# Substitutions in a minibinder against a Planifilum PrcB-like protein

A tyrosine, flanked by a valine and a proline in a short strand, marked the site addressed on the protease stability complex PrcB-like protein from Planifilum. The target sequence may represent one domain of that protein, and the binder was an 89-residue miniprotein. All structures and outcomes described here came from computation, and none was measured.

Target sequence: MEDKRREPAPFQLITRDEEKKLPSPVVRWIASAKAKRGTHLFTYDDRQYLLITAGVRPNPGYRLTLSQIRSGKQGWEIVVKESGPQPGKVYPQVLFVPYLLGEVRKTVKVIEEGTGKPFGADRDPDAPLQ

Starting binder sequence: MDPVEERLRRQGLIVLDVFLEEGRISREEYERYRRLILRAIREARRRGGLPRPIKLGADPVPFYFRPDGKEPTDEEIREAAREYLRENR

Predicted starting complex, target first:
């Protein structure tokens, strides 16, 4: 059933297959930005892209997942969770960059699951541990 | 060769065998890796770590590990290498 009163979703995930078809400037921006942990915005051709990246991790056992999109007290929130490698599994020693990519249509904040703090904020003088 | 170097060399060769069996490297690349692996292991041990992946073709040939610190078995390494190749076609 179609909701005739619905507004566009504030954040729409872009899959890896869809990412391959993005304009070259957007693809180059992703490549240049994804290694730096945090959130990054880029506007191209009247569309706004949001990159949420865990930064460089020591192996591909790290994951970044979208937990929830919700309306909070100060606007829309995108809740994300980073998880690490499973202790009993074998991994290659290859650098990996877990990230989520999407199009934003409204102002959003990216929130770390569990802590409730902005994702990528330095709430501890220690760097995120690997 | 000491036991640690022998183990690391064996583990690297298992990964290399999987890459050859799956057609991801040529016999020439296989033989080149065999000549390099022991040197790479010895250099990494002087620095206190595992060797960096050795690039032979499109993909690097990495060494494998368990996050809990236990040594992977030969079978675990073989299965992980096959999984890696399936995911990175």
């Amino acid at each position: 059933m179609e909701d005739k009163r619905r507004e566009p979703a504030p954040f729409q995930l872009i899959t890896r297959d869809e990412e391959k078809k993005l304009p070259s400037p957007v693809v180059r921006w992703i490549a240049s930005a994804k290694a730096k942990r945090g959130t990054h915005l880029f506007t191209y051709d009247d569309r706004q892209y949001l990159l949420i990246t865990a930064g460089v991790r020591p192996n591909p056992g790290y994951r970044l997942t979208l937990s929830q999109i919700r309306s909070g007290k100060q606007g829309w929130e995108i809740v994300v969770k980073e998880s690490g490698p499973q202790p009993g599994k074998v991994y290659p020693q290859v650098l990996f960059v877990p990230y989520l990519l999407g199009e934003v249509r409204k102002t959003v904040k990216v929130i770390e699951e569990g802590t409730g703090k902005p994702f990528g904020a330095d709430r501890d003088p220690d760097a995120p541990l690997q | 060769m000491d036991p640690v170097e022998e183990r690391l060399r064996r583990q690297g060769l298992i990964v290399l065998d999987v890459f050859l069996e799956e057609g991801r490297i040529s016999r020439e690349e296989y033989e080149r890796y065999r000549r390099l692996i022991l040197r790479a292991i010895r250099e990494a041990r002087r620095r206190g770590g595992l060797p960096r992946p050795i690039k032979l073709g499109a993909d690097p040939v990495p060494f494998y590990f368990r996050p809990d610190g236990k040594e992977p078995t030969d079978e675990e390494i073989r299965e992980a290498a096959r999984e890696y190749l399936r995911e990175n076609r």

In the starting model, the binder's second strand lay alongside the target's V90–Y91–P92 strand. Backbone hydrogen bonds joined binder F63 to target Q93 and binder F65 to target Y91, while the following binder loop and third helix made further contacts. Each variant was built on, and compared with, the best design up to that point, termed the working design. All substitutions were in the binder.

## E31→R/D59→L

The E31→R/D59→L variant ranked higher than the starting binder and became the working design. Neither position 31, in the second helix, nor position 59, in the second strand, engaged the target consistently before or after. The substitutions removed negative charge, but the contacts did not explain the gain.

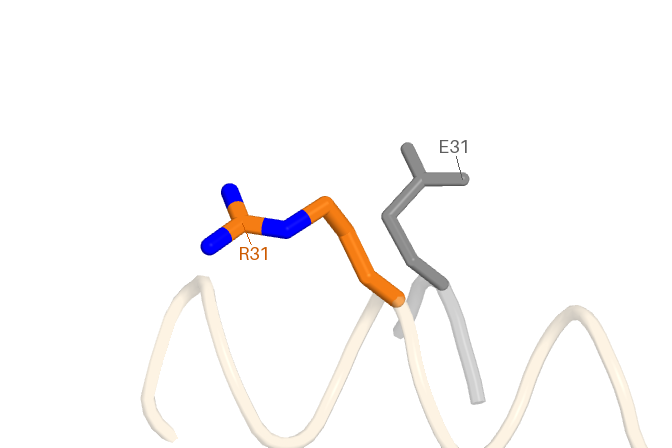
Binder E31→R, with no target residue near enough to draw; close-ups show old side chains in gray, new ones in orange and target residues in blue. Here and below, any dashes link polar atoms that lie close in one sampled model; the discussion ignores those that don't recur across predictions.

## E6→R/Q11→N

E6→R/Q11→N was predicted to diminish binding sharply. Both positions lay in the first helix and had made no lasting contact with the target, yet the variant could not be docked reliably. An indirect effect on the binder's fold was possible, although the contacts offered no explanation.

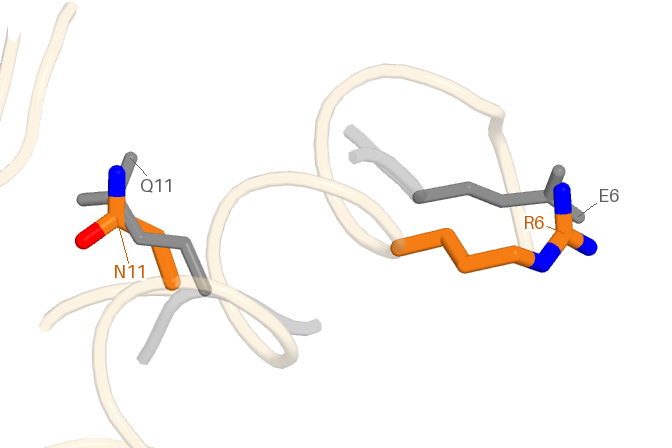
Binder E6→R/Q11→N, with no target residue close enough to appear.

## F65→I/Y84→K

With F65→I/Y84→K, the modelled interface deteriorated severely. Binder F65 had rested against target N59, Y91, P92 and Q93, and binder Y84, in the third helix, against P92. No dependable binding mode remained. Broad aromatic rings may have covered this surface better than a branched isoleucine and a charged lysine, but their contributions could not be separated.

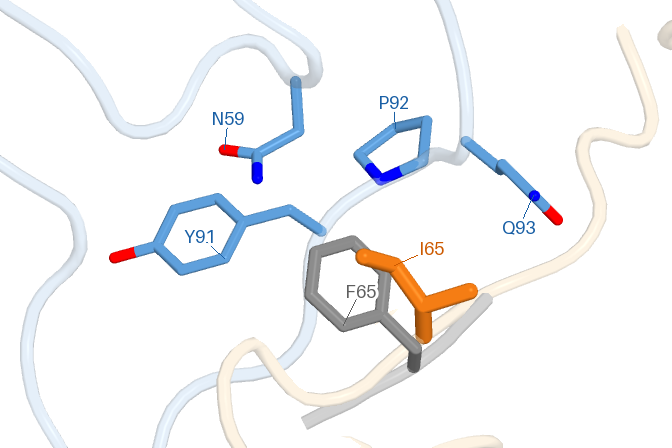
Binder F65→I with target N59, Y91, P92 and Q93.

## P53→S/P67→A

P53→S/P67→A was predicted to strengthen binding, and both substitutions were carried forward. In the loop after the second strand, binder P67 had contacted target P85, P87 and Y91. Alanine retained P85 and Y91 and formed a backbone hydrogen bond with target K89. Unlike proline, alanine has a backbone NH to donate, which plausibly extended the strand pairing.

In the first strand, binder P53 had only grazed target Q93 and V94, and serine made no persistent contact. Its neighbour R52, however, gained a hydrogen bond to the backbone of target P58 and a contact with Q93, so either substitution could have contributed. These gains came with the loss of binder F65's contact with target P92 and binder D68's backbone hydrogen bond with target P87.

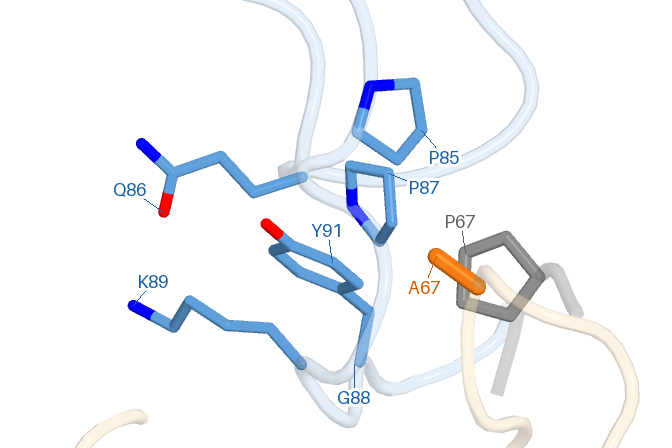
Binder P67→A with target P85, Q86, P87, G88, K89 and Y91.

## Y64→F/R66→E

Y64→F/R66→E scored far below the working design. In the second strand, binder Y64 had covered target V90, Y91 and P92, and binder R66 had lain against G88 and V90. Their replacements formed the backbone hydrogen bonds to Q93 and Y91 previously made by binder positions 63 and 65, suggesting that the strand had slipped by one residue. Binder A67 lost its bond to target K89 and F65 its contact with target N59. A salt bridge between binder E83 and target K89 did not compensate.

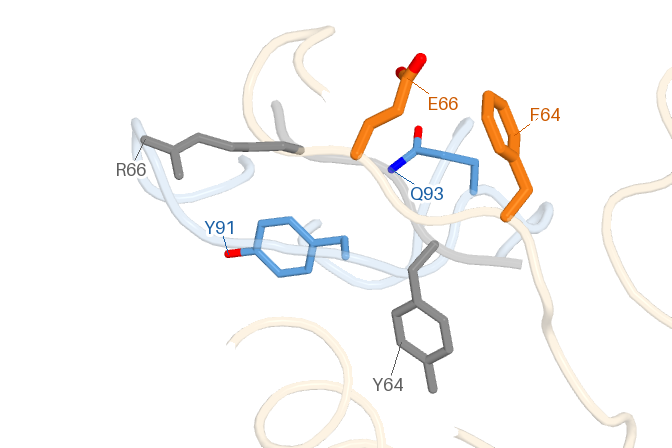
Binder Y64→F/R66→E with target Y91 and Q93, the old binder laid onto the new pose.

## F63→Y/F65→K

The F63→Y/F65→K variant ranked lower. Both strand positions kept their backbone hydrogen bonds, and the binder's R66–D68 segment gained contacts with target P87 and G88. Lysine at 65 still touched target Q93, however it no longer packed against N59 or Y91. The result suggested that backbone pairing could not fully replace the phenylalanine ring.

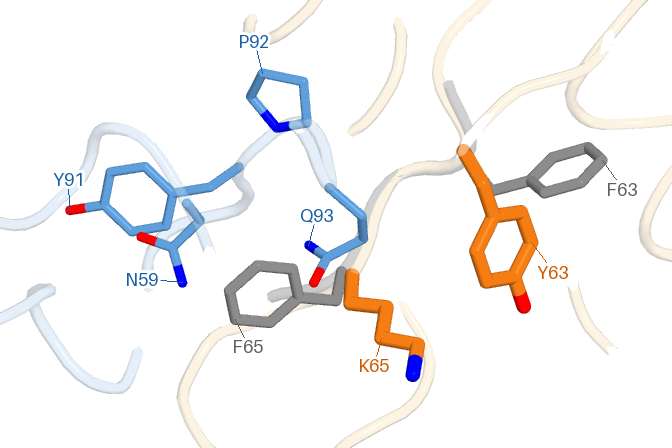
Binder F63→Y/F65→K with target N59, Y91, P92 and Q93.

## F65→L/A67→R

A large drop in predicted binding followed F65→L/A67→R, and the binder's placement became uncertain. Leucine preserved hydrophobicity at 65 but lacked the flat ring that had met target N59, Y91 and Q93. Arginine brought length and charge to where alanine had sat against target P85 and Y91. Either change could have been responsible.

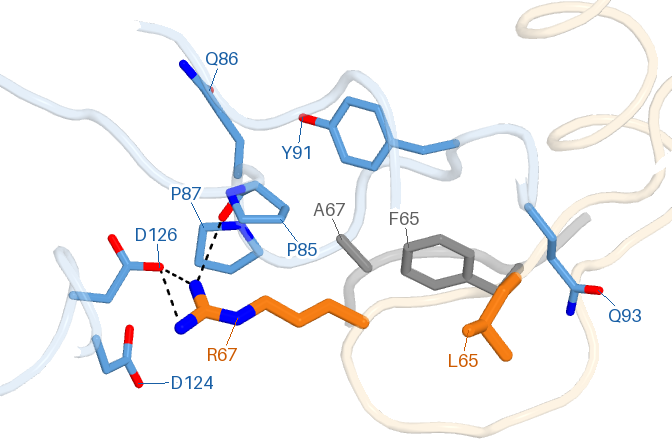
Binder F65→L/A67→R with target P85, Q86, P87, Y91, Q93, D124 and D126.

## P62→G/E83→F

The modelled interface deteriorated greatly with P62→G/E83→F. Binder P62, in the second strand, had nestled against target P92 and V94, whereas glycine merely brushed V94. Binder R52 also lost its hold on target P58 and Q93, although binder S53 reached target V94 and Y84 reached target P60. Position 83 had no regular contact in either model, so the loss of proline's nonpolar, rigid ring was the likelier cause.

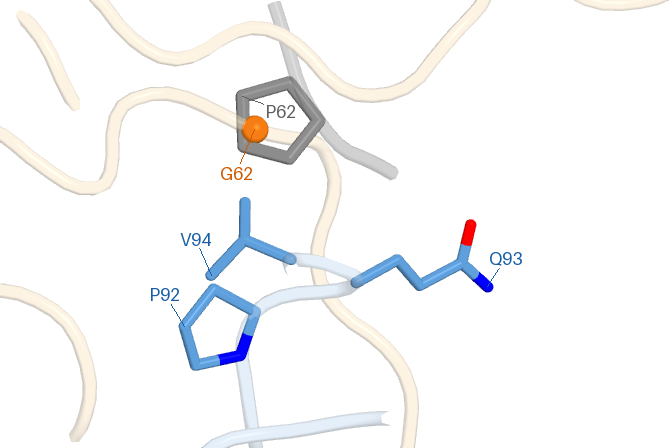
Binder P62→G with target P92, Q93 and V94.

## D68→N/P72→M

D68→N/P72→M ranked much lower and gave no trustworthy complex. These binder loop residues had contacted target P87 and V90, respectively. Removing the aspartate's charge or the proline's backbone constraint may have altered the loop that presented both.

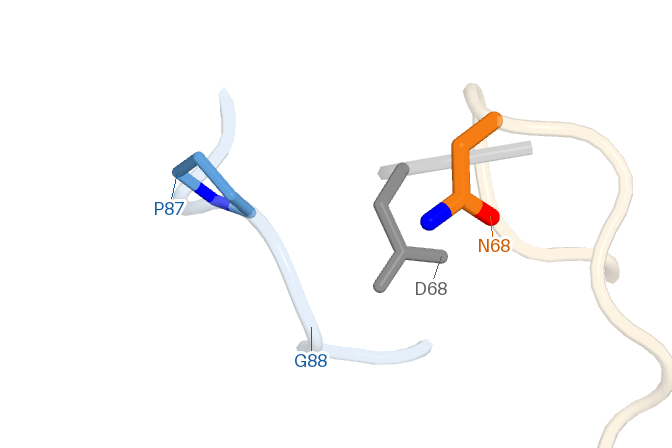
Binder D68→N with target P87 and G88, the variant laid onto the earlier design's pose.

## Y64→L/Y84→W

Y64→L/Y84→W was predicted to weaken binding substantially. Both binder tyrosines had touched target P92, with Y64 also spanning V90 and Y91, and the variant's position on the target was unresolved. A smaller side chain at 64 and a bulkier one at 84 may have spoiled their shared fit around that proline.

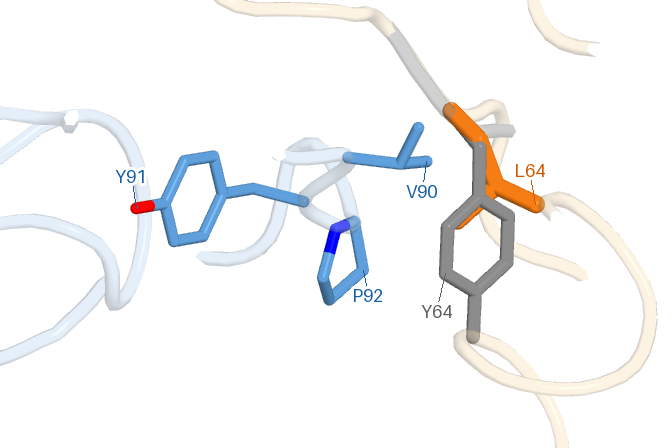
Binder Y64→L with target V90, Y91 and P92.

## V4→E/Y64→M

V4→E/Y64→M scored below the working design. Position 4, in the first helix, had no sustained target contact with either residue. Methionine at 64 kept target V90 and P92 but lost Y91, suggesting that a flexible nonpolar chain reproduced only part of the tyrosine's coverage.

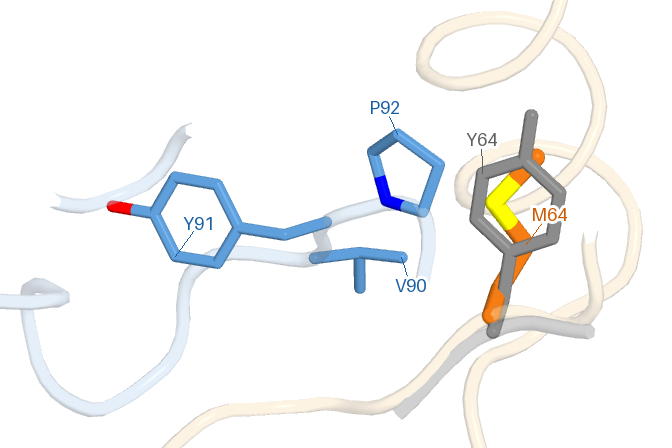
Binder Y64→M with target V90, Y91 and P92.

## R52→I/E83→S

Binding was predicted to diminish with R52→I/E83→S. Isoleucine in the binder loop still met target Q93, but its side chain could not donate the hydrogen bond that arginine had made to the backbone of target P58. Position 83 remained disengaged, making that missing bond the more plausible explanation.

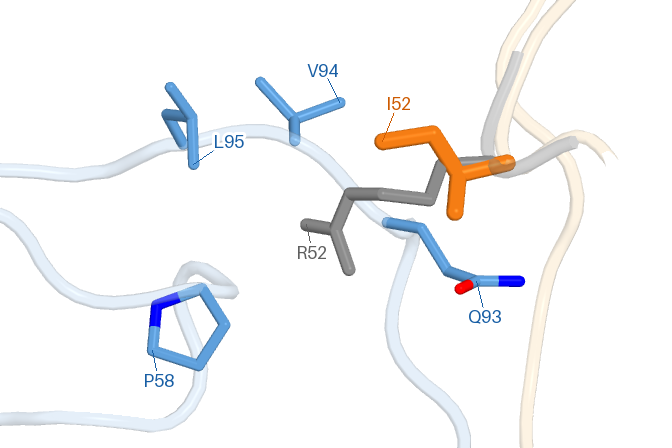
Binder R52→I with target P58, Q93, V94 and L95.

## F65→Y/A67→L

F65→Y/A67→L ranked far lower, with no reliable docking arrangement. Tyrosine added a hydroxyl to the ring facing target N59, Y91 and Q93, and leucine added branched bulk beside target P85 and Y91. Because both substitutions enlarged residues next to Y91, crowding was a possible cause.

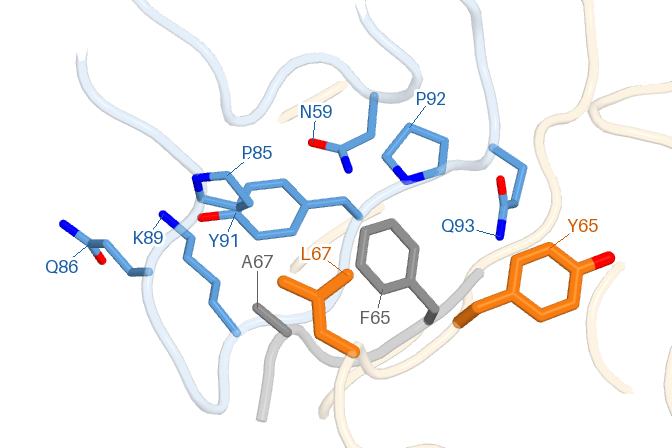
Binder F65→Y/A67→L with target N59, P85, Q86, K89, Y91, P92 and Q93.

## P62→M/R66→A

For P62→M/R66→A, the modelled interface deteriorated markedly and the binding mode became ambiguous. Methionine replaced the compact ring beside target P92 and V94, while alanine removed the long side chain lying across target G88 and V90. Weakening both ends of the paired strand may have left it poorly anchored.

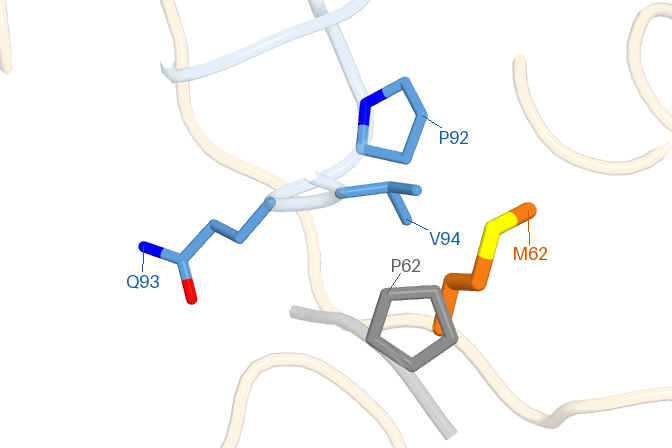
Binder P62→M with target P92, Q93 and V94.

## R52→I/R66→F

R52→I/R66→F was predicted to weaken binding greatly, and no credible placement emerged. The binder arginines had reached target P58 and Q93 from position 52, and G88 and V90 from position 66. R52→I had accompanied a smaller decline earlier, which suggested that a rigid phenylalanine at 66 added to the damage.

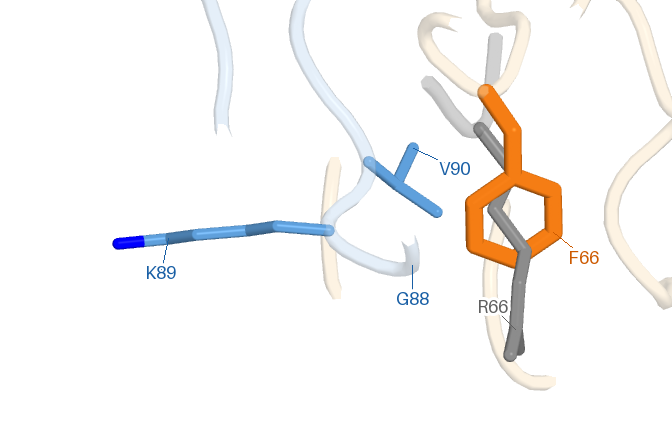
Binder R66→F with target G88, K89 and V90.

## Y64→V/R66→N

The Y64→V/R66→N variant scored far below the working design. Both shorter side chains still touched target V90, but position 64 lost Y91 and P92 and position 66 lost G88. The interface also rearranged: binder V64 formed a backbone hydrogen bond to target Q93, and binder F65 and A80 reached target P85 and Y91, respectively, while binder P62 left V94 and A67 left Y91. The original side chains may therefore have helped to align the strand.

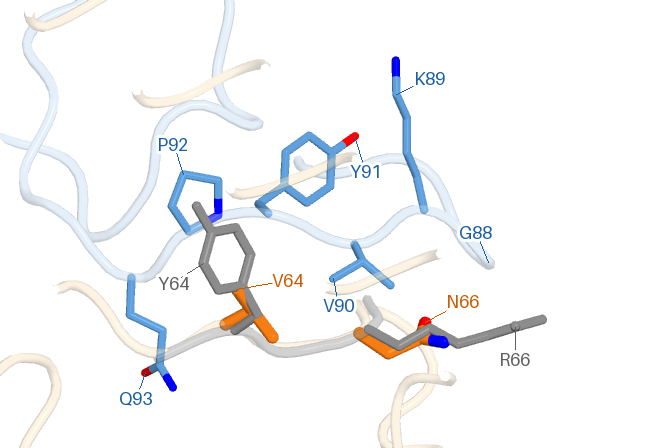
Binder Y64→V/R66→N with target G88, K89, V90, Y91, P92 and Q93.

## R52→M/Y64→I

Predicted binding fell steeply with R52→M/Y64→I, and the complex could not be modelled with confidence. Methionine lacked arginine's hydrogen-bond donors for the backbone of target P58, and isoleucine offered less surface than tyrosine to target V90, Y91 and P92. The two losses may have compounded each other.

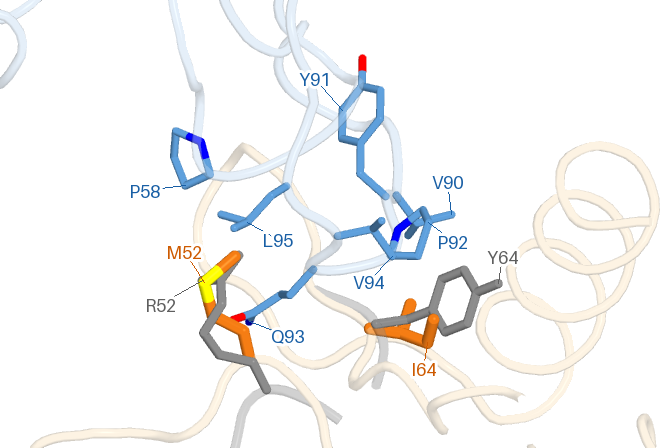
Binder R52→M/Y64→I with target P58, V90, Y91, P92, Q93, V94 and L95.

## A67→M/R89→E

A67→M/R89→E ranked lower than the working design. Methionine preserved the backbone hydrogen bond with target K89 and the contacts with P85 and Y91, and additionally reached Q86 and P87. Binder position 89, at the C-terminus, made no stable contact with either charge. The contacts did not account for the decline, which could have arisen from either substitution.

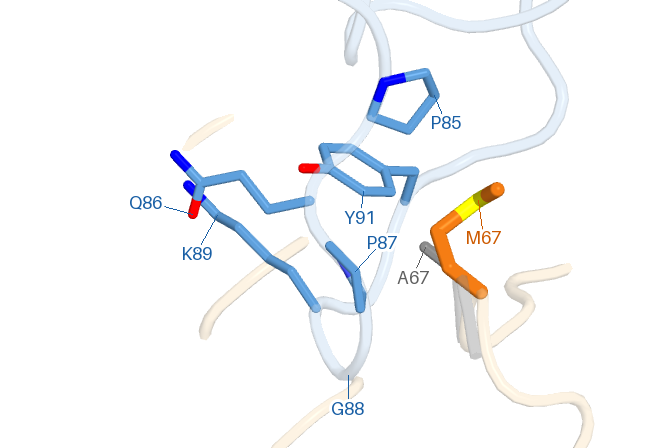
Binder A67→M with target P85, Q86, P87, G88, K89 and Y91.

## The resulting design

The best design overall carried E31→R/P53→S/D59→L/P67→A. It ranked far higher than the starting binder, and its interface was predicted with confidence.

Final binder sequence: MDPVEERLRRQGLIVLDVFLEEGRISREEYRRYRRLILRAIREARRRGGLPRSIKLGALPVPFYFRADGKEPTDEEIREAAREYLRENR

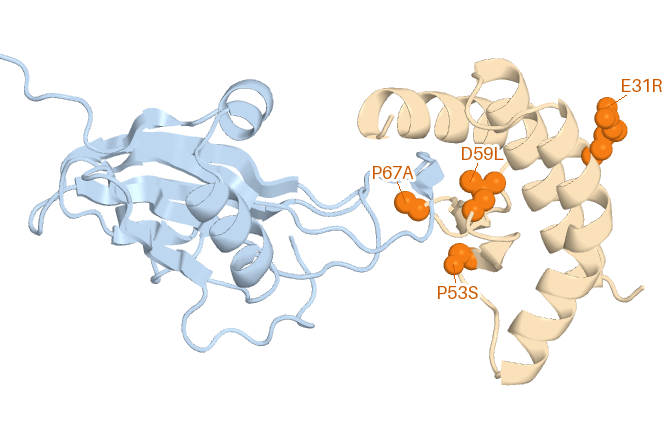
The whole final complex, with the target in pale blue, the binder in pale orange and side chains that differ from the start as orange spheres.

## What the predictions favored at this site

The predictions favored a binder strand paired with the target through backbone hydrogen bonds, from binder positions 63, 65 and 67 to target Q93, Y91 and K89. Alanine at 67 suited this pairing, which proline had not extended to K89, and every variant with a larger replacement for that alanine ranked lower.

Side chains completed the fit. The preferred binder residues were tyrosine at 64 across target V90, Y91 and P92, phenylalanine at 65 against N59, Y91 and Q93, proline at 62 beside P92 and V94, and arginine at 66 along G88 and V90. Arginine at 52 supplied a hydrogen bond to the backbone of target P58. Around this core, binder D68 met target P87, binder P72, E76 and A80 gathered around V90, and binder Y84 contacted P92.

Because substitutions were always tested in pairs, these preferences remained inferences. The predictions argued against replacing the rings at 62, 64 and 65, against shortening or stiffening the side chain at 66, and against a nonpolar residue at 52. Even conservative changes on the paired strand accompanied large predicted losses, and neither added contacts nor distance from the interface made a substitution safe.